User: The target is an ATPase, possibly one domain of it, from Actinomycetes: MNGGELSVTTPGEREIVLTRSFDAPRHLVFRALTTPELLKRWLGARGWNLVGCEIDLRVGGRWRFVHRGPDGSEMAHGGVYQEVIEPSRLIYTEMFDNQSYEGESLITQLLVEERGMTTLTSSVLYASQEARDTVLQYPMARGVSQSYERLDTVLADLRNRQGDTT
The starting binder is a nanobody: QVQLQESGGGLEQPGGSLRLSCATSGVTGRISVAGWYRQAPGKQRELVATFVEGFGIFYADFVEGRFTISRDNAKNTVYLQMNGLRPEDTAVYYCHARLRDSELKRFVDYWGQGTQVTVSS

Backbone model:
Amino acid sequence: MNGGELSVTTPGEREIVLTRSFDAPRHLVFRALTTPELLKRWLGARGWNLVGCEIDLRVGGRWRFVHRGPDGSEMAHGGVYQEVIEPSRLIYTEMFDNQSYEGESLITQLLVEERGMTTLTSSVLYASQEARDTVLQYPMARGVSQSYERLDTVLADLRNRQGDTT
Amino acid sequence: QVQLQESGGGLEQPGGSLRLSCATSGVTGRISVAGWYRQAPGKQRELVATFVEGFGIFYADFVEGRFTISRDNAKNTVYLQMNGLRPEDTAVYYCHARLRDSELKRFVDYWGQGTQVTVSS
Repeated sequence: MNGGELSVTTPGEREIVLTRSFDAPRHLVFRALTTPELLKRWLGARGWNLVGCEIDLRVGGRWRFVHRGPDGSEMAHGGVYQEVIEPSRLIYTEMFDNQSYEGESLITQLLVEERGMTTLTSSVLYASQEARDTVLQYPMARGVSQSYERLDTVLADLRNRQGDTT
Repeated sequence: QVQLQESGGGLEQPGGSLRLSCATSGVTGRISVAGWYRQAPGKQRELVATFVEGFGIFYADFVEGRFTISRDNAKNTVYLQMNGLRPEDTAVYYCHARLRDSELKRFVDYWGQGTQVTVSS
């Protein structure tokens, strides 16, 4: 059972769109995106740990993640949920505490399931083309792919436990 | 005004180690990007290692695990631990920082004067 390959596209001047398929039903993928205990198991590039994770999963609810890197420094970001449609869609804002570009971003995550496979599309809308172009200077795809590989493992574990096989 | 001061360069044998430091002063906000570049004679300045808020730590391919970037945010200082030095690492090493300039109301890149690293052949 194989996960998909990460695709990164820029369909608009202010957008970055990331697409990846997972070998799990979408309710499991949605749970992994929204459950602090699960997020701590998969979110982050190699060498980074999610040390703080708060989610108030409702429209108007706040979220906040704190990552600790291999040098011991911390990065934090958070935002507000604008739409929560379980198990298929999330819309939320994002701002890093000390980001290198101006303005807030808006993230739309869509989950589409077909034959037990789920495709996650994450669309990031930046406040300006300059902000989006600043982000593109960094090789972000490697870190995202590392996180999604760990998510594959988490989802496989969840599927095995739900299958009640022995 | 923002000033970046490198230290820790010098002469070393192949396989040796050096630790570079970059002290930042005159900063009125938090530093969003901090890192190290190098320039050998006759070559263009090239990235060695950098920390980018929101995206983590990046190393150039030639580092091959030999160098480690770190930060002490309380002291506004960034370090480069250089191990396994080779003659091709010989260059002037520059500290780099990116932060928002409050008067210009935009992000600006700042550079230090550089510190020489020489690895004998």
Where on the target does it sit?

Expert: In the model it covers one patch. Trp48 and Pro70 lie at one side, Met75 and Asn98 to Glu102 run through the middle, and Val135, Tyr138, Pro139 and Met140 form a greasy area. The binder's first loop (Arg30, Ile31, Ser32) meets Asn98 and its neighbours. The second (Phe51 to Phe58) covers the greasy residues, and the third brings Arg100 and Phe107 to the stretch ending at Glu102. Numbers simply count along each chain. Both the structures and the changes in binding are computed; nothing here is measured.

User: Take Phe55 in the second loop, which lies against the target's Val135 and Met140. What does leucine in its place do?

Expert: This replacement is predicted to be harmful. Leu55 keeps Val135 but loses Met140, which the binder's Phe58 now touches instead. Hydrogen bonds from Ile31 and Ser32 to the Asn98 stretch also disappear, as does Phe51's contact with Trp48. Leucine is smaller and not aromatic, so it probably covers less of the greasy area. Phe55 stays in the reference.

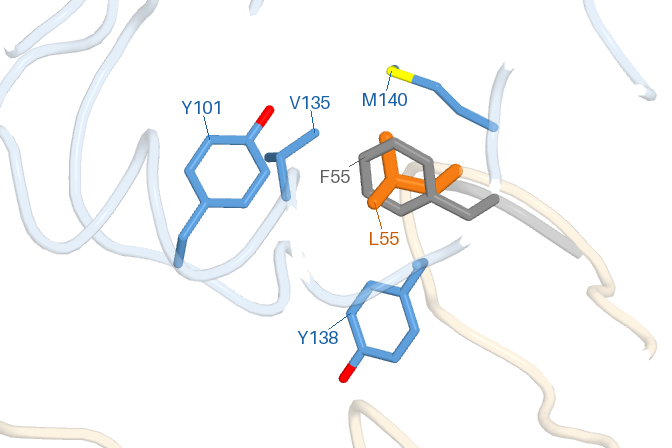
Leucine in place of Phe55, old side chain gray, new one orange, with target residues Tyr101, Val135, Tyr138 and Met140 in blue. Dashes in these pictures mark polar contacts in a single prediction; only those that persist from model to model count as bonds in the text.

User: What about a triple variant: methionine in place of Phe51, arginine in place of Gly56 and leucine in place of Arg98?

Expert: Together they are predicted to be very harmful, and the reference is unchanged. Phe51 lies on Trp48 and Met75, Gly56 sits lightly beside the same two residues, and Arg98 in the third loop is near Ser100 and Thr134. The variant has no reliable predicted placement, so its new contacts are unknown. One possible reason is the large, charged arginine arriving where glycine had no side chain, but the three effects can't be separated.

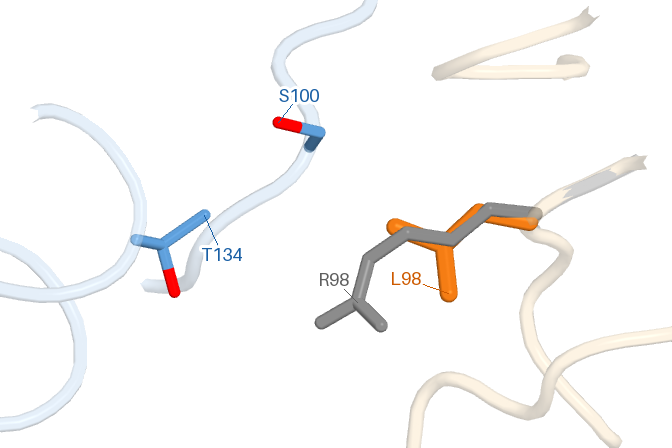
Leucine in place of Arg98, laid onto the earlier design's pose, near target residues Ser100 and Thr134.

User: Arg100 in the third loop forms a salt bridge with the target's Glu102. Can tyrosine take its place?

Expert: Tyrosine is predicted to be harmful here. Tyr100 keeps only a faint contact with Glu102, and the salt bridge is gone; a new contact between the binder's Thr50 and Tyr138 doesn't make up for it. The likely reason is charge: tyrosine is neutral and can't pair with an acid as arginine does. The reference keeps Arg100.

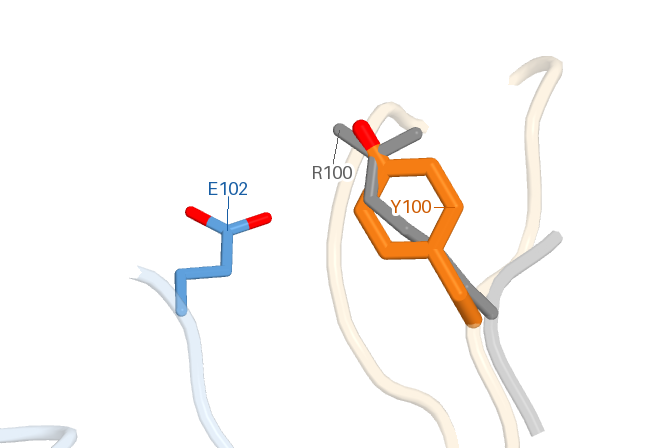
Tyrosine in place of Arg100, beside target residue Glu102.

User: Another triple: aspartate in place of Glu53, leucine in place of Ile57 and tryptophan in place of Phe107?

Expert: The set is predicted to be very harmful, so none of it is carried forward. In the reference, Glu53 touches Met75 and Asn98, Ile57 covers Trp48 and Pro70, and Phe107 lies along Gln99 to Glu102. No trustworthy pose emerges for the variant. Tryptophan may be too bulky for Phe107's place, but with three changes at once that is only a guess.

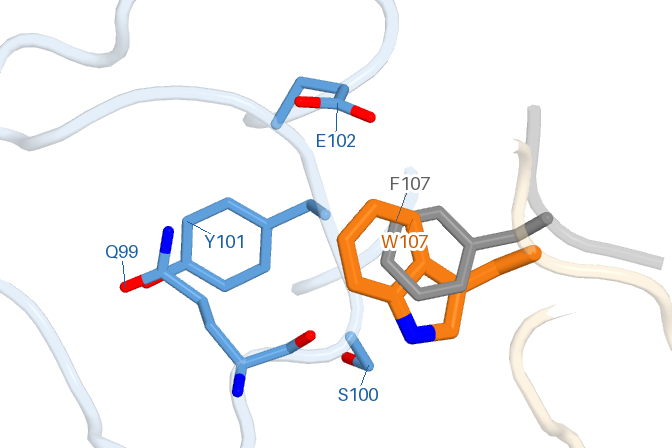
Tryptophan in place of Phe107, with target residues Gln99, Ser100, Tyr101 and Glu102.

User: And if Phe107 alone is replaced, by glycine?

Expert: That single replacement is also predicted to be very harmful. Phe107 spans four target residues, Gln99 to Glu102, and glycine has no side chain to cover them. The loss of that greasy surface probably explains the result, though the variant's own pose is too uncertain to read. Phe107 remains.

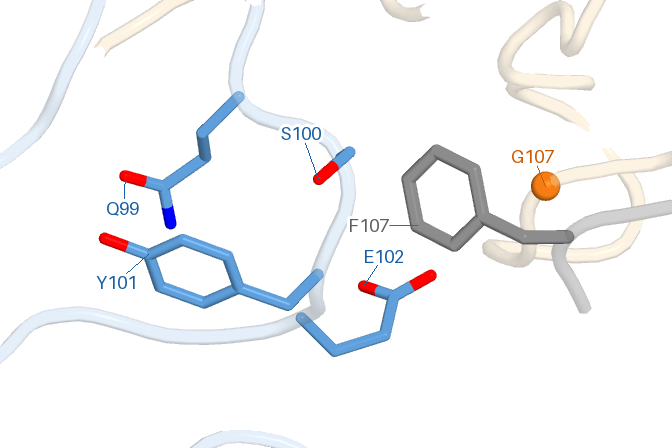
Glycine in place of Phe107, laid onto the earlier design's pose, with target residues Gln99, Ser100, Tyr101 and Glu102.

User: Phe51 rests on Trp48 and Met75. Does leucine work there?

Expert: No, leucine is predicted to be very harmful at this position. It is still greasy, but smaller and without the aromatic ring, which suggests that the ring matters beside Trp48 and Met75. The model doesn't settle on a dependable pose, so the lost contacts can't be listed. The reference holds on to Phe51.

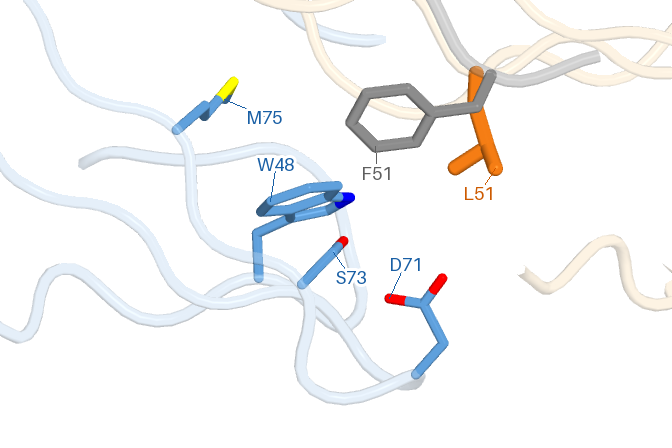
Leucine in place of Phe51, near target residues Trp48, Asp71, Ser73 and Met75.

User: Gly56 has only slight contact with Trp48 and Met75. Could valine fill in there?

Expert: Valine is predicted to be very harmful, and Gly56 stays. A greasy side chain might seem welcome beside Trp48 and Met75, yet the confident placement is lost. The simplest inference is size: there may be no room for a side chain at this point in the second loop.

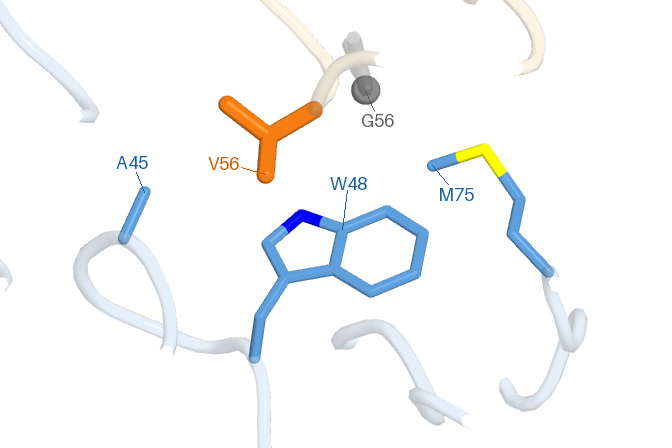
Valine in place of Gly56, near target residues Ala45, Trp48 and Met75.

User: Back to Phe55. Tyrosine keeps the ring and adds a hydroxyl. How does it do against Val135 and Met140?

Expert: It is predicted to be harmful, though not as severely as the changes at Gly56 or Phe51. The ring is still there, so the added polar hydroxyl is the likely problem next to greasy Val135 and Met140. The variant's contacts can't be read with confidence, and Phe55 is retained.

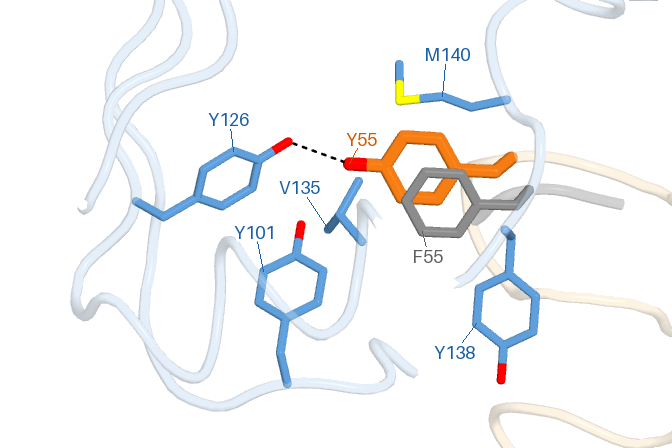
Tyrosine in place of Phe55, near target residues Tyr101, Tyr126, Val135, Tyr138 and Met140.

User: In the first loop, Arg30 lies against the target's Asn98. What if it becomes serine?

Expert: Serine is predicted to be harmless, with binding about the same. Ser30 still touches Asn98 and adds a hydrogen bond to it, which may offset the loss of the longer side chain. With no gain to carry forward, the reference keeps Arg30.

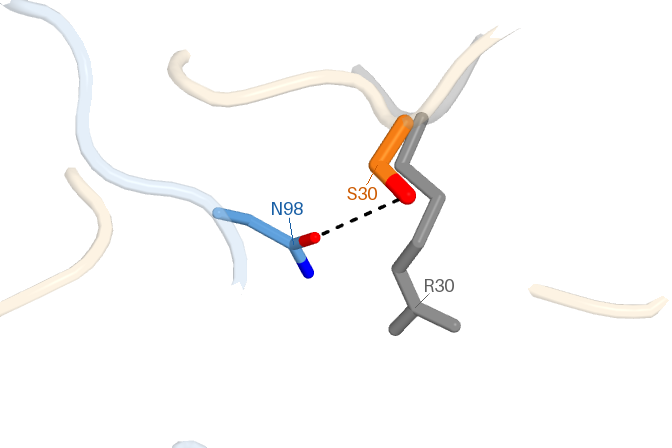
Serine in place of Arg30, beside target residue Asn98.

User: Ile57 sits on Trp48 and Pro70. What does phenylalanine do there?

Expert: This replacement is predicted to be helpful, and it becomes part of the reference. Phe57 keeps Trp48 and Pro70 and also reaches Asp71. Elsewhere the binder's Asp61 gains a salt bridge with Arg142, while Glu53 loses Met75. A larger, aromatic side chain probably covers the Trp48 and Pro70 surface better.

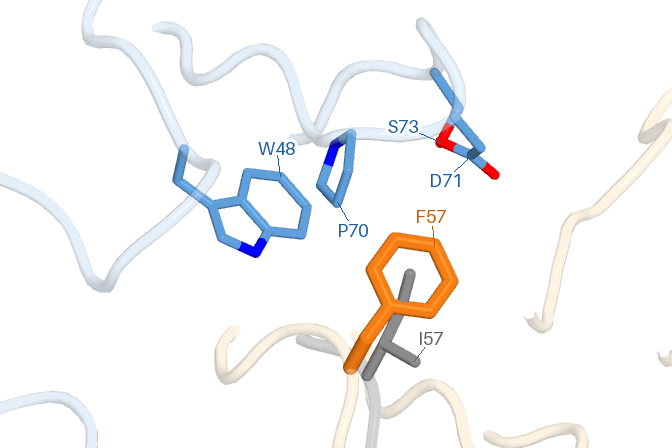
Phenylalanine in place of Ile57, with target residues Trp48, Pro70, Asp71 and Ser73.

User: With Phe57 now in the reference, would leucine serve as well?

Expert: Leucine is predicted to be very harmful in its place. Leu57 still touches Trp48 and Pro70 but no longer Asp71, and a new contact from the binder's Val33 to Tyr138 doesn't rescue it. The missing ring is a plausible cause, although the contact changes look small for so large a drop. Phe57 stays.

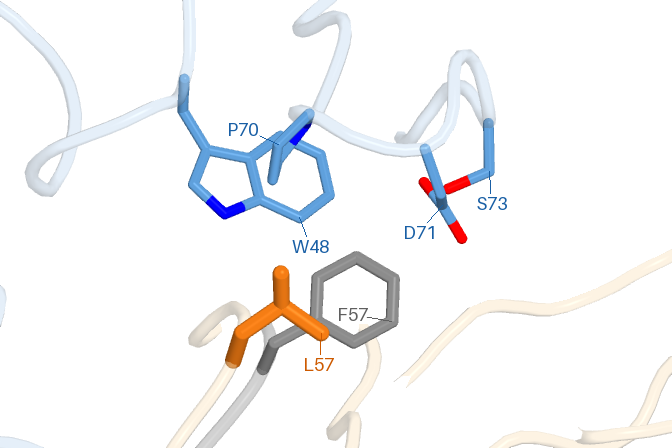
Leucine in place of Phe57, with target residues Trp48, Pro70, Asp71 and Ser73.

User: Ser32 in the first loop hydrogen-bonds to the backbone of Asn98 and Gln99. What about tyrosine there?

Expert: Tyrosine is predicted to be very harmful. Tyr32 touches Asn98, Gln99 and Ser100, but both hydrogen bonds are lost. The second loop is disturbed too: Phe51 leaves Trp48 and Met75, and Phe55 trades Val135 for Phe96. The side chain is probably too large for a place that suits small, polar serine, so Ser32 remains in the reference.

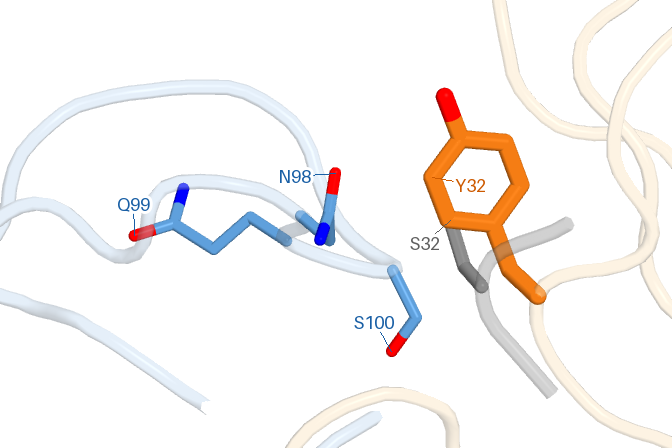
Tyrosine in place of Ser32, with target residues Asn98, Gln99 and Ser100.

User: Glu53, in the second loop, now touches only Asn98. What does tyrosine do in its place?

Expert: It is predicted to be very helpful, and the reference now carries Tyr53 as well as Phe57. Tyr53 lies against Met75, Phe96, Asp97 and Asn98 and hydrogen-bonds to the backbone of Ala76. Arg30 and Ser32 also gain hydrogen bonds, to the backbone of Asp97 and to Asn98. Tyrosine offers a broad ring plus a polar group, and it removes a negative charge from beside Asp97, which likely all suit this mixed surface.

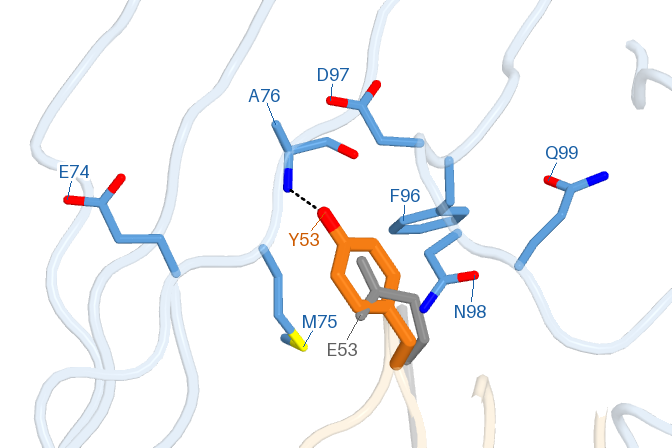
Tyrosine in place of Glu53, with target residues Glu74, Met75, Ala76, Phe96, Asp97, Asn98 and Gln99.

User: Now three together: leucine in place of Phe55, methionine in place of Phe58 and leucine in place of Phe107?

Expert: The trio is predicted to be helpful, and all three join the reference. Leu55 keeps Tyr138 and Met140 but gives up Val135. Met58 keeps Tyr138 and Pro139 and adds Met140. Leu107 still covers Gln99 to Glu102, and its backbone gains a hydrogen bond to Glu102. Ser32 loses hydrogen bonds to Asn98. All three new side chains are flexible and greasy, which may let them settle together, but no single one can be credited. Leucine at position 55 is predicted to be harmful alone in the starting design, so the setting may matter.

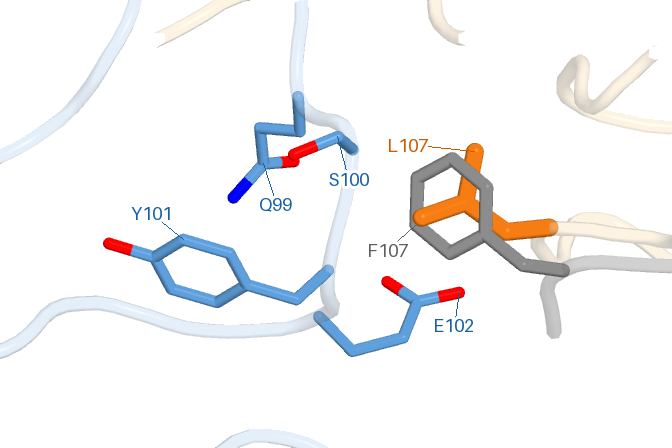
Leucine in place of Phe107, with target residues Gln99, Ser100, Tyr101 and Glu102.

User: Does serine, smaller than valine, fit in place of Gly56?

Expert: Serine is predicted to be very harmful, even though it gains a hydrogen bond to Trp48. Contacts are lost elsewhere: Ser32 with Asn98, Val33 with Ser100, and Thr50 with Tyr138. Even a small side chain seems to cost more here than its new bond returns. The reference keeps Gly56.

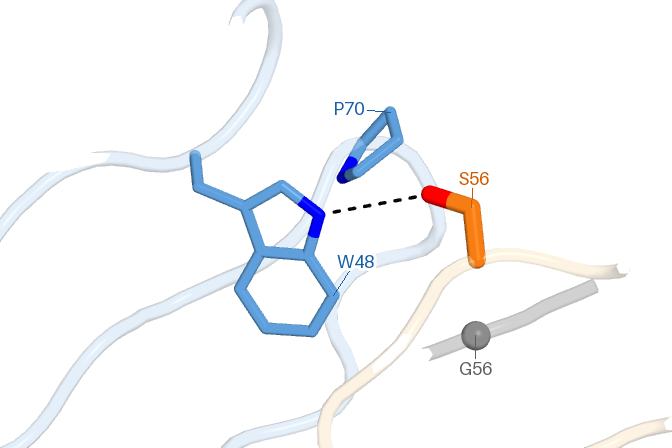
Serine in place of Gly56, with the old binder laid onto the new pose, near target residues Trp48 and Pro70.

User: And glutamate in place of Phe57?

Expert: Glutamate is predicted to be very harmful. Glu57 holds no steady contact with the target, Phe51 comes away from Trp48 and Met75, and Arg30 loses its hydrogen bond to the backbone of Asp97. A charged side chain is a poor match for Trp48 and Pro70, and its negative charge is probably unwelcome near Asp71. Phe57 stays.

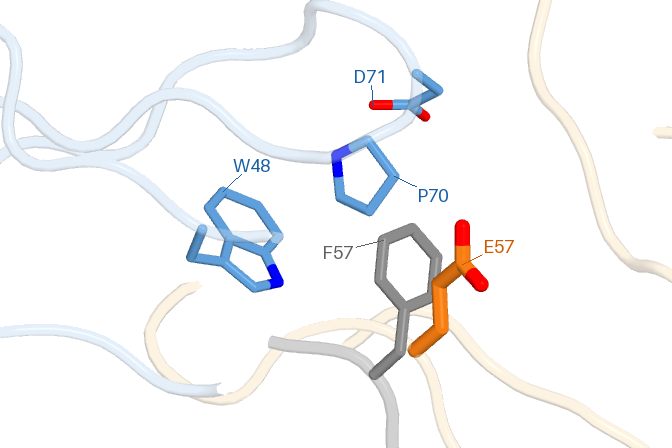
Glutamate in place of Phe57, with target residues Trp48, Pro70 and Asp71.

User: Which design is the overall best, then?

Expert: It is the reference as it now stands, with Tyr53, Leu55, Phe57, Met58 and Leu107. Its binding is predicted to be much better than the starting design's, in a confident pose, though whether it really binds is unknown. Its sequence is: QVQLQESGGGLEQPGGSLRLSCATSGVTGRISVAGWYRQAPGKQRELVATFVYGLGFMYADFVEGRFTISRDNAKNTVYLQMNGLRPEDTAVYYCHARLRDSELKRLVDYWGQGTQVTVSS

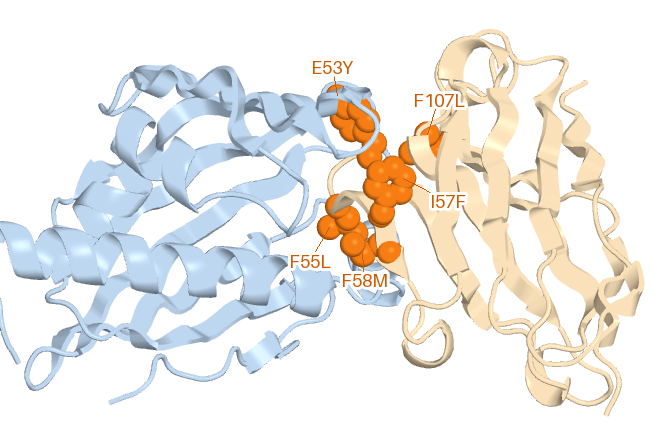
The whole final complex, target pale blue and binder pale orange, with the side chains that differ from the start shown as orange spheres.

User: What does this target want from a binder?

Expert: The predictions favor aromatic rings at 51 and 57, against Trp48 and its neighbours Met75 and Pro70; leucine is predicted to be very harmful at either, and so is an acid at 57. They favor tyrosine at 53, where it meets both greasy and polar partners, and bare glycine at 56, where valine and serine both fail in the model. Small, polar serine suits 32, near Asn98 and Gln99. Arginine suits 100, opposite Glu102, while position 30 tolerates arginine or serine.

Positions 55, 58 and 107 call for greasy side chains. Leucine, methionine and leucine work there as a set, but their separate shares are unknown. At 55, avoid tyrosine's added hydroxyl; at 107, avoid glycine, which leaves Gln99 to Glu102 uncovered.